Student: What surface of the target does this nanobody cover?

Tutor: The target is peptide deformylase from the Patescibacteria group. The nanobody's CDR3 lies among loops and helices, while CDR2 and the adjoining framework pair with a strand near the target's C-terminus. All structures and outcomes here come from computation, not from experiment.

Student: Here is the target: MGSVIVQKEDKILRKTSKEVAISDIKKPKIKEILKKMKEALNAEEDGVAIAAPQIGENLRIFVISKKIFEIMDEEKIQNKTPKIENENILKDKKGKNIYKDMVFINPKILKTSKKQMLAEEGCLSVRWLYGKVKRAEKTLIKAYDENGKFFTFGGSGLLSQAFQHETDHLDGILFTDKAINLKEIIPERTSIARSSDNK

And the starting nanobody: DVQLVESGGGLVQPGGSLRLSCAASGFTSKTLSTGWFRQAPGKEREFIGAISLWGQTTYYEVSEKGRFTISRDNSKNTLYLQMNSLRPEDTAVYYCAALYFFLYFDYNMYWGQGTLVTVSS

Folding the sequences together gives this model.
Amino acid sequence: MGSVIVQKEDKILRKTSKEVAISDIKKPKIKEILKKMKEALNAEEDGVAIAAPQIGENLRIFVISKKIFEIMDEEKIQNKTPKIENENILKDKKGKNIYKDMVFINPKILKTSKKQMLAEEGCLSVRWLYGKVKRAEKTLIKAYDENGKFFTFGGSGLLSQAFQHETDHLDGILFTDKAINLKEIIPERTSIARSSDNK
Amino acid sequence: DVQLVESGGGLVQPGGSLRLSCAASGFTSKTLSTGWFRQAPGKEREFIGAISLWGQTTYYEVSEKGRFTISRDNSKNTLYLQMNSLRPEDTAVYYCAALYFFLYFDYNMYWGQGTLVTVSS
């Protein structure tokens, strides 16, 4: 699973991605690419979005994980704010929200807020570096979905950050080009044979 | 309701060890991780490390590697921070937090009230 995500040295991450012809969106090749993107994304515990160049495809596609929507909904519950209905949210038999990964084909950011935030970022293609990046707090994006249907979508906070990060990938821009205060945060497995004290 | 209650702070001599505890309850999401931060007087709050909800992976900022160990006791719903070889520079308020620890997003949802650790002779 991790071996399918290209790393920062791969030249494909520096190319300008090509648009998908609208007539091609529902064809088997694009469906296969979308499947691979979702599989690669969902194999990563900490992954919330992925762009097609990260799996070796020079196409203007990114996918936003359902995790982002689950987090936003849970945040409202934890802060005891009223739930806000989202048209793209399905309900289970108990009335609980069901979220799906969201596909963005030929995405373009139409508008960004003047107000910005300094947000911590990392990248599935730049392990294990994290840095702070200045991002617009709100964005409006247009795209086509996996069925070739045109849509616009507004995002704020985490979602706005993801839209900007993933759109940068399609233009060959890595977050490290923009980040300050780069630091390394190293994962460890919690096996019984491991000691973190002696390194 | 999410509750995070830290304990175990106090005065310790340089070179000593201390174990902080965080009793965490009320979580309904399997995507929410827990971790430790600290804030020394006059400084910004810093990340120390976190553990995934299932406890299989811990994450540490490199500067803290080797002296601090994060662990979880699932039978007690308790997160621990074991601190060894303490230095006066480790004097700070230590916070337990519930957070979404993602590769490229820093997104903190909930904080405990903190526990003071003082390292001095």

Numbering is sequential along each chain, with no antibody scheme. In CDR3, Tyr104 rests against the target's Val48. What does arginine in place of Tyr104 do?

Tutor: Predicted binding is essentially unchanged, so the start remains the working design. Arginine lies against the target's Leu158 and Gln161 and hydrogen-bonds to the latter, which may compensate for the lost ring.

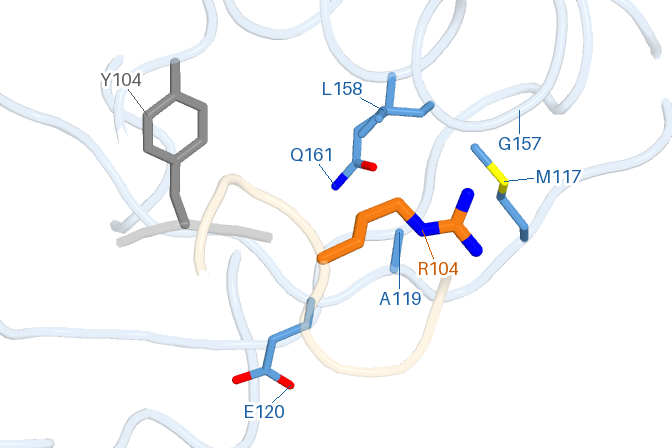
Arginine (orange) in place of Tyr104 (gray, overlaid on the new pose), with target residues including Leu158 and Gln161 in blue. In every panel, a dashed line is a polar contact in that particular model; some don't hold up in repeat predictions, and the text doesn't count them.

Student: And asparagine in place of Tyr104, at that same Val48 contact?

Tutor: Predicted affinity is lower, and tyrosine stays. Asparagine cannot be placed reliably; perhaps it is too short to offer the surface that tyrosine or arginine does.

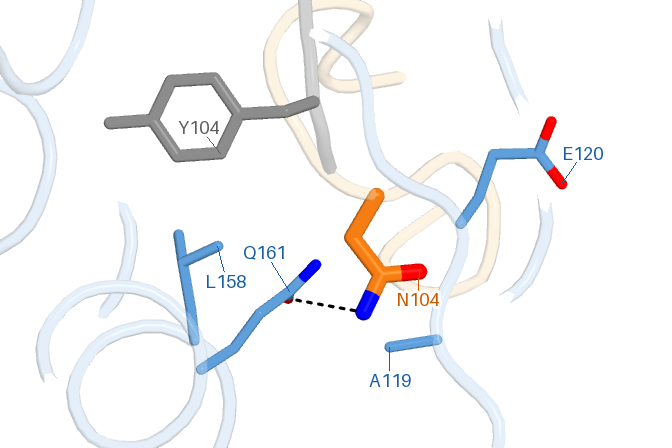
Asparagine in place of Tyr104, overlaid near target Glu120, Leu158 and Gln161.

Student: Next door, Leu103 touches the target's Gly122 and shares a backbone hydrogen bond with it. What about isoleucine in place of Leu103?

Tutor: The mutation is predicted to be neutral and is not kept. Isoleucine contacts the target's Asp46 instead of Gly122, apparently an even trade.

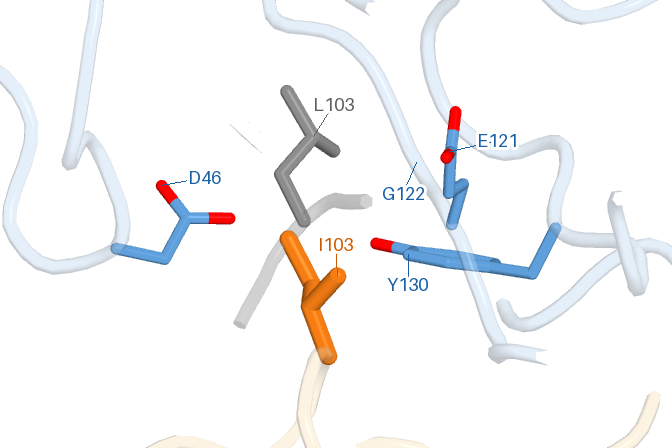
Isoleucine in place of Leu103, overlaid near target Asp46 and Gly122.

Student: CDR3's Phe105 sits against the target's Leu158 and Gln161. How does glutamate in place of Phe105 fare?

Tutor: It is predicted to impair binding, so phenylalanine remains. The glutamate has no dependable modelled position. A charged group is probably a poor substitute for a ring beside leucine.

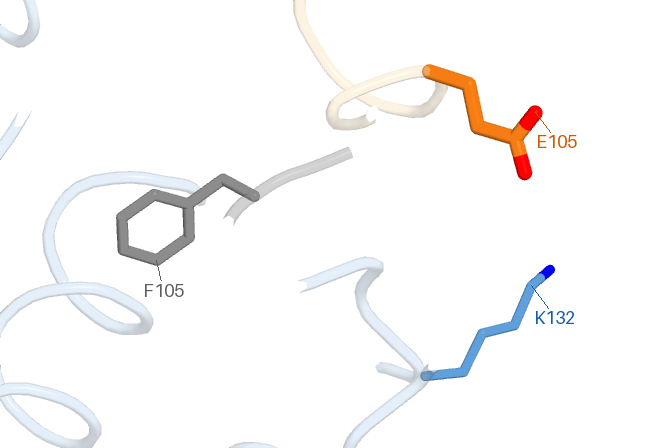
Glutamate in place of Phe105, overlaid near target Lys132.

Student: Further along CDR3, Tyr107 contacts Ile71 and Glu75 on a target helix. Suppose we have aspartate in place of Tyr107?

Tutor: Predicted binding is reduced, and the design is set aside. Where aspartate would sit is uncertain, but it likely gives up the packing on Ile71 and may repel Glu75.

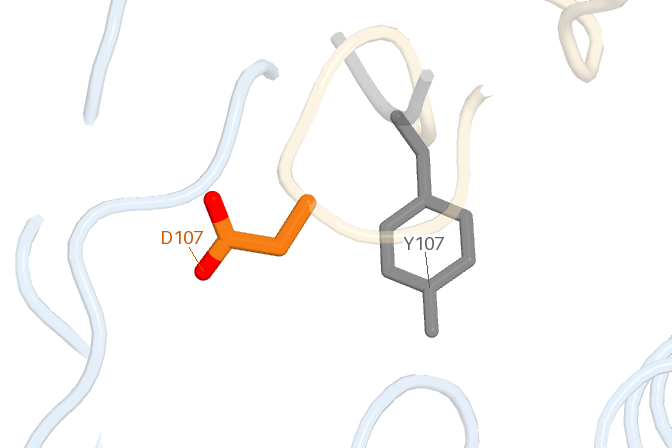
Aspartate in place of Tyr107, overlaid, with no target residue near enough to draw.

Student: Back at the contact with the target's Gly122, what happens with glutamine in place of Leu103?

Tutor: Predicted affinity is far higher, and this becomes the working design. Gln103 keeps the backbone bond to Gly122 and adds one to the target's Asp46. It also hydrogen-bonds to the backbone of target Val48 and Ala49 and nestles against Val48 and Leu124, while the binder's Tyr104 gains contact with target Ala162. The amide probably satisfies backbone groups that neither leucine nor isoleucine can pair with through its side chain.

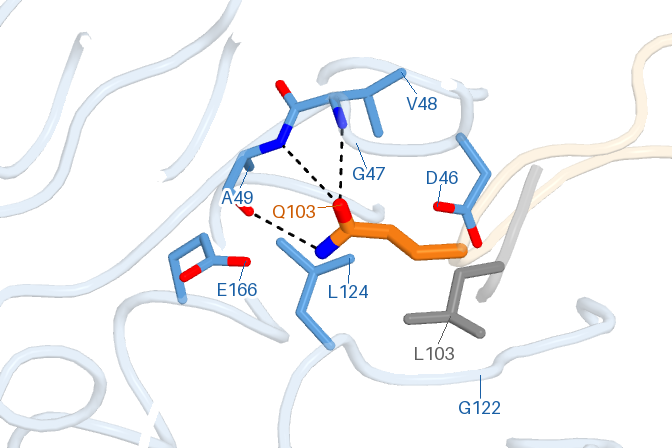
Glutamine in place of Leu103, with target Asp46, Val48, Ala49, Gly122 and Leu124.

Student: In CDR1, Thr28 only grazes the target's Glu74. What comes of arginine in place of Thr28?

Tutor: Predicted binding is about the same, so threonine stays. Arginine finds no lasting partner. Elsewhere, the binder's Thr31 picks up target Ile71 and Glu74, and its Trp54 meets target Glu45, without evident benefit.

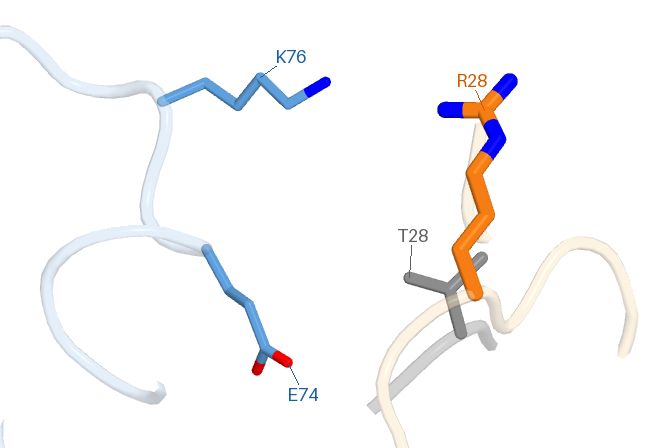
Arginine in place of Thr28, with target Glu74 and Lys76.

Student: In the working design, Tyr104 is now surrounded by the target's Val48, Glu121, Leu158, Gln161, Ala162 and His165, and hydrogen-bonds to Glu166. What does asparagine in place of Tyr104 do here?

Tutor: It is predicted to be strongly deleterious and is dropped. No reliable placement emerges, but a small amide presumably cannot fill the pocket that the ring occupies.

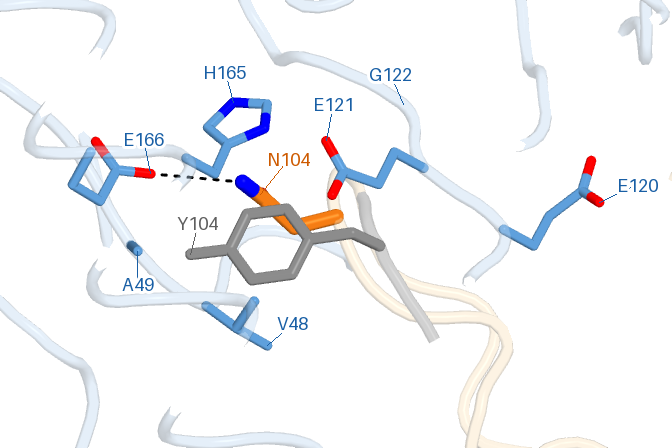
Asparagine in place of Tyr104, with target Val48, Glu121, His165 and Glu166.

Student: And proline in place of Tyr104, in the same pocket?

Tutor: Predicted affinity is much lower, so tyrosine stays. Proline's position is unresolved. It lacks tyrosine's reach, and its constrained backbone may also distort the loop beside Gln103.

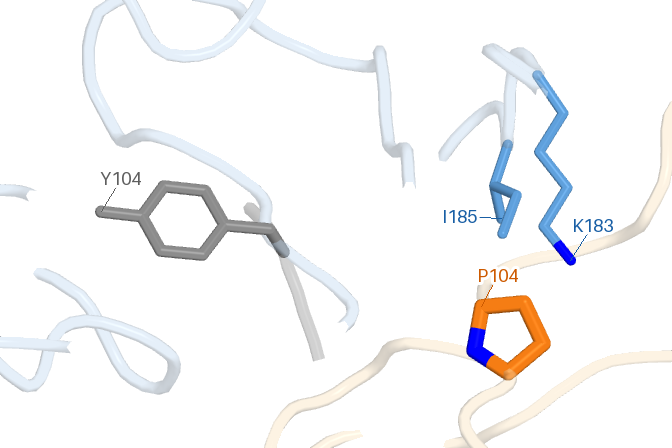
Proline in place of Tyr104, overlaid near target Lys183 and Ile185.

Student: What about a different ring for that pocket, histidine in place of Tyr104?

Tutor: That is predicted to impair binding severely, and it is not kept. Histidine touches the target's Val48, Ala49 and Cys123, with hydrogen bonds to His165 and the backbone of Ala49 and Gly122. The binder gains some contacts elsewhere, but Gln103 loses its bonds to target Val48 and Ala49, and Phe105 leaves target Tyr130. The smaller ring seems to settle differently, giving up Glu166 and disturbing its neighbours.

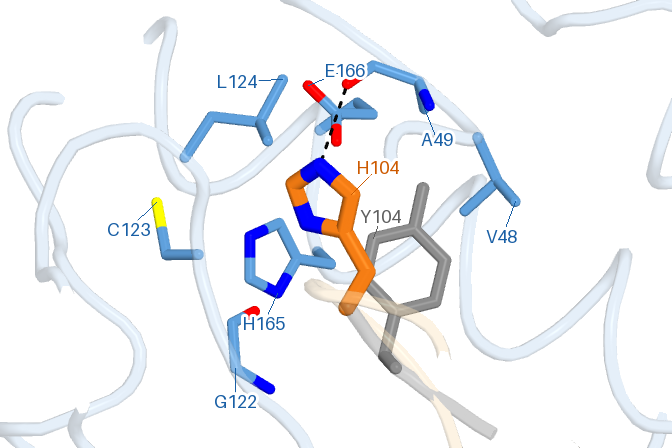
Histidine in place of Tyr104, with target Val48, Ala49, Gly122, Cys123 and His165.

Student: In CDR2, Thr57 leans on Pro187 of the target strand. What is the result of phenylalanine in place of Thr57?

Tutor: Predicted binding is reduced, and threonine is retained. The ring spreads across the target's Pro187, Glu188 and Arg189, and the binder's Thr31 and Trp54 gain contacts too, so the contacts do not explain this loss.

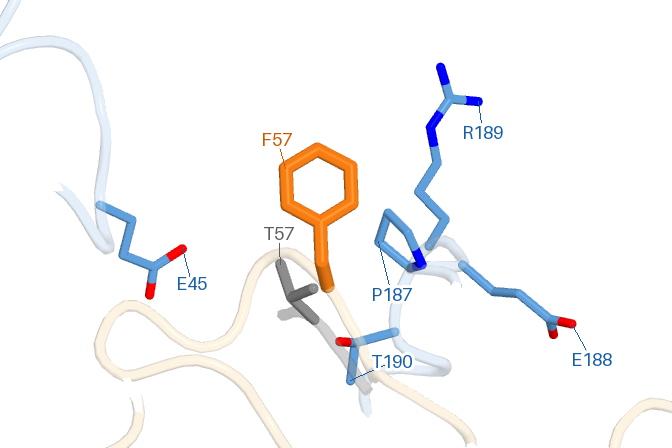
Phenylalanine in place of Thr57, with target Pro187, Glu188 and Arg189.

Student: Returning to the pocket lined by the target's Val48, His165 and Glu166, how about aspartate in place of Tyr104?

Tutor: The mutation is predicted to be highly deleterious and is discarded. Aspartate has no well-defined position. It would probably leave the pocket underfilled and bring negative charge near the target's Glu121 and Glu166.

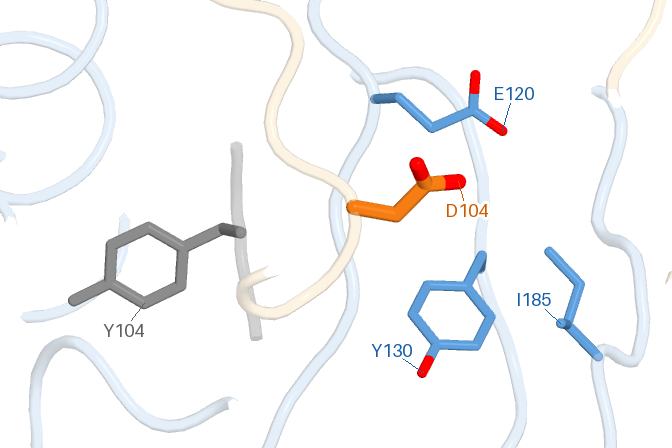
Aspartate in place of Tyr104, overlaid near target Glu120, Tyr130 and Ile185.

Student: CDR1's Thr31 makes only glancing contact with the target's Ile71. What does tyrosine in place of Thr31 do?

Tutor: It is predicted to improve binding and joins Gln103 in the working design. Tyr31 lies across Lys67, Glu70 and Ile71 of the target helix and hydrogen-bonds to Glu70. The longer side chain likely bridges a gap that threonine leaves open.

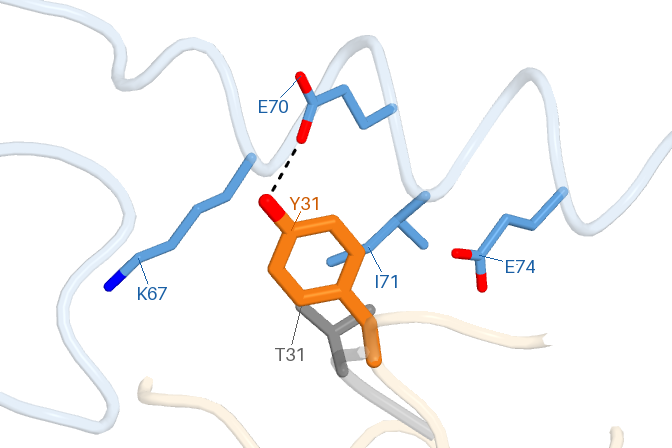
Tyrosine in place of Thr31, with target Lys67, Glu70, Ile71 and Glu74.

Student: In CDR2, Trp54 rests on the target's Glu45 and hydrogen-bonds to it through the backbone. What about serine in place of Trp54?

Tutor: Predicted affinity is higher, so Ser54 is carried forward too. The backbone bond persists, and a further hydrogen bond to Glu45 replaces the packing. A small hydroxyl may suit that carboxylate better than a bulky indole does.

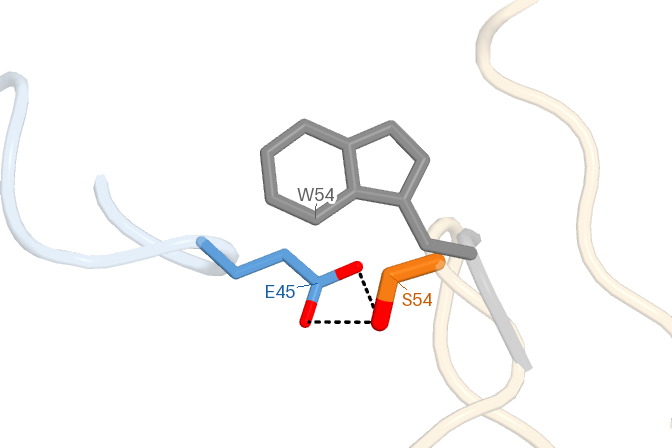
Serine in place of Trp54, with target Glu45.

Student: CDR3's Tyr100 now contacts the target's Ile71 and Glu75, with a hydrogen bond to Glu75. How does glutamate in place of Tyr100 turn out?

Tutor: Predicted binding is sharply reduced, and the working design stands. The glutamate cannot be located with confidence. Lost ring packing and repulsion from Glu75 are both plausible causes.

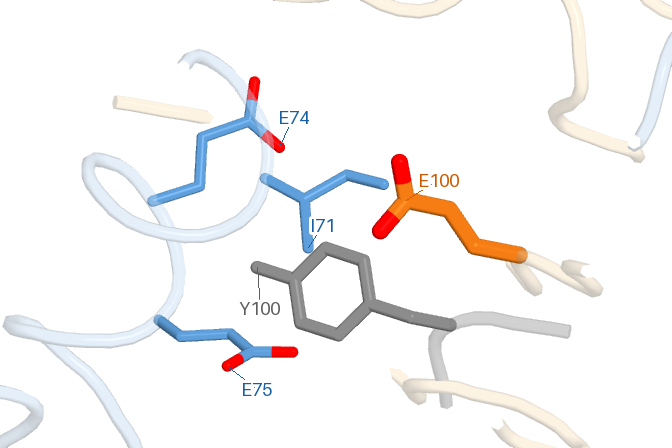
Glutamate in place of Tyr100, with target Ile71, Glu74 and Glu75.

Student: And phenylalanine in place of Tyr100, against those same residues?

Tutor: That is predicted to be neutral, so tyrosine stays. Phenylalanine still covers Ile71 and Glu75 but lacks the hydrogen bond, and the binder's Leu53 loses its packing against target Glu45. Taken with the glutamate design, this suggests that the ring matters more than the hydroxyl.

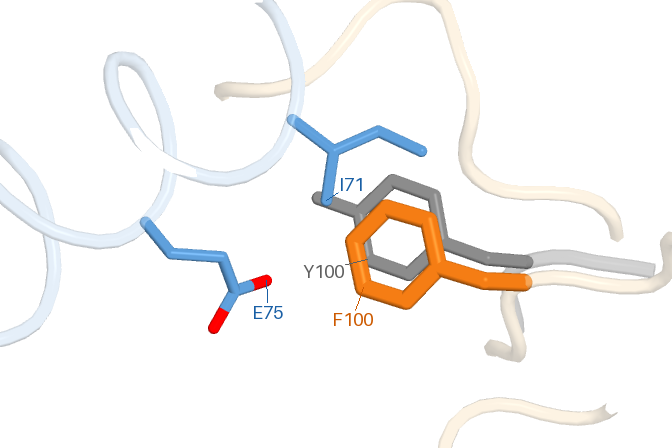
Phenylalanine in place of Tyr100, with target Ile71 and Glu75.

Student: The binder's Tyr31 spans target Lys67, Glu70 and Ile71. What happens with aspartate in place of Tyr31?

Tutor: It is predicted to impair binding and is not adopted. Aspartate loses those contacts and sits near the like charge of Glu70. Among other shifts, the binder's Tyr100 lets go of target Glu75, and its Asp106 comes close to that same acid. Lost packing and charge repulsion probably both contribute.

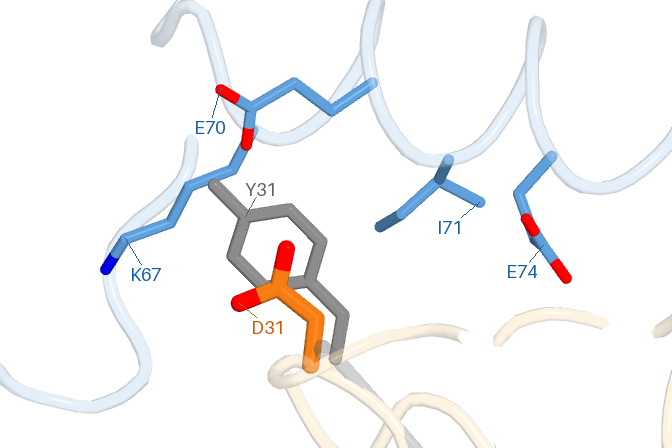
Aspartate in place of Tyr31, with target Lys67, Glu70, Ile71 and Glu74.

Student: CDR2's Leu53 touches the target's Glu45 and also bonds to it through the backbone. What about isoleucine in place of Leu53?

Tutor: Predicted binding is effectively unchanged, and leucine remains. Isoleucine keeps the backbone bond without the packing, which suggests that this packing adds little.

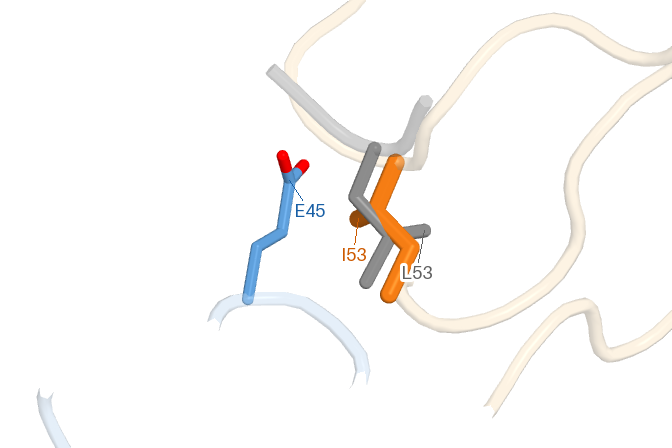
Isoleucine in place of Leu53, with target Glu45.

Student: Which design comes out best overall?

Tutor: The one with glutamine in place of Leu103, tyrosine in place of Thr31 and serine in place of Trp54. Its predicted affinity is far higher than the starting nanobody's, and its interface is modelled with confidence.

Its sequence is: DVQLVESGGGLVQPGGSLRLSCAASGFTSKYLSTGWFRQAPGKEREFIGAISLSGQTTYYEVSEKGRFTISRDNSKNTLYLQMNSLRPEDTAVYYCAALYFFQYFDYNMYWGQGTLVTVSS

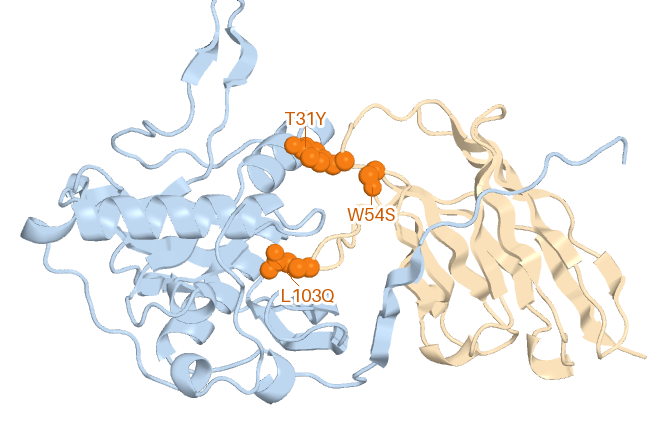
The whole final complex, with the target pale blue, the binder pale orange and the side chains that differ from the start as orange spheres.

Student: So what does this target want from a binder?

Tutor: Above all, the predictions favor glutamine at binder position 103, bonding to the backbone of target Val48 and Ala49, beside tyrosine at 104, which fills the pocket and reaches target Glu166. Arginine matches that tyrosine in the starting design but is untested alongside Gln103.

Against the target helix from Lys67 to Glu75, they favor aromatic side chains: tyrosine at binder position 31, tyrosine or phenylalanine at 100, and tyrosine over aspartate at 107. They also prefer phenylalanine to glutamate at 105, and a small hydrogen-bonding serine at 54, facing target Glu45. The binder's Gln56, Thr58, Tyr60 and Val62 pair backbone to backbone with the target from Glu184 to Thr190 in both the starting and final designs, and within that stretch threonine is preferred to phenylalanine at 57.

The predictions argue against acidic residues at binder positions 31, 100, 104, 105 and 107, on a surface already rich in glutamate, and against asparagine, proline or histidine at 104.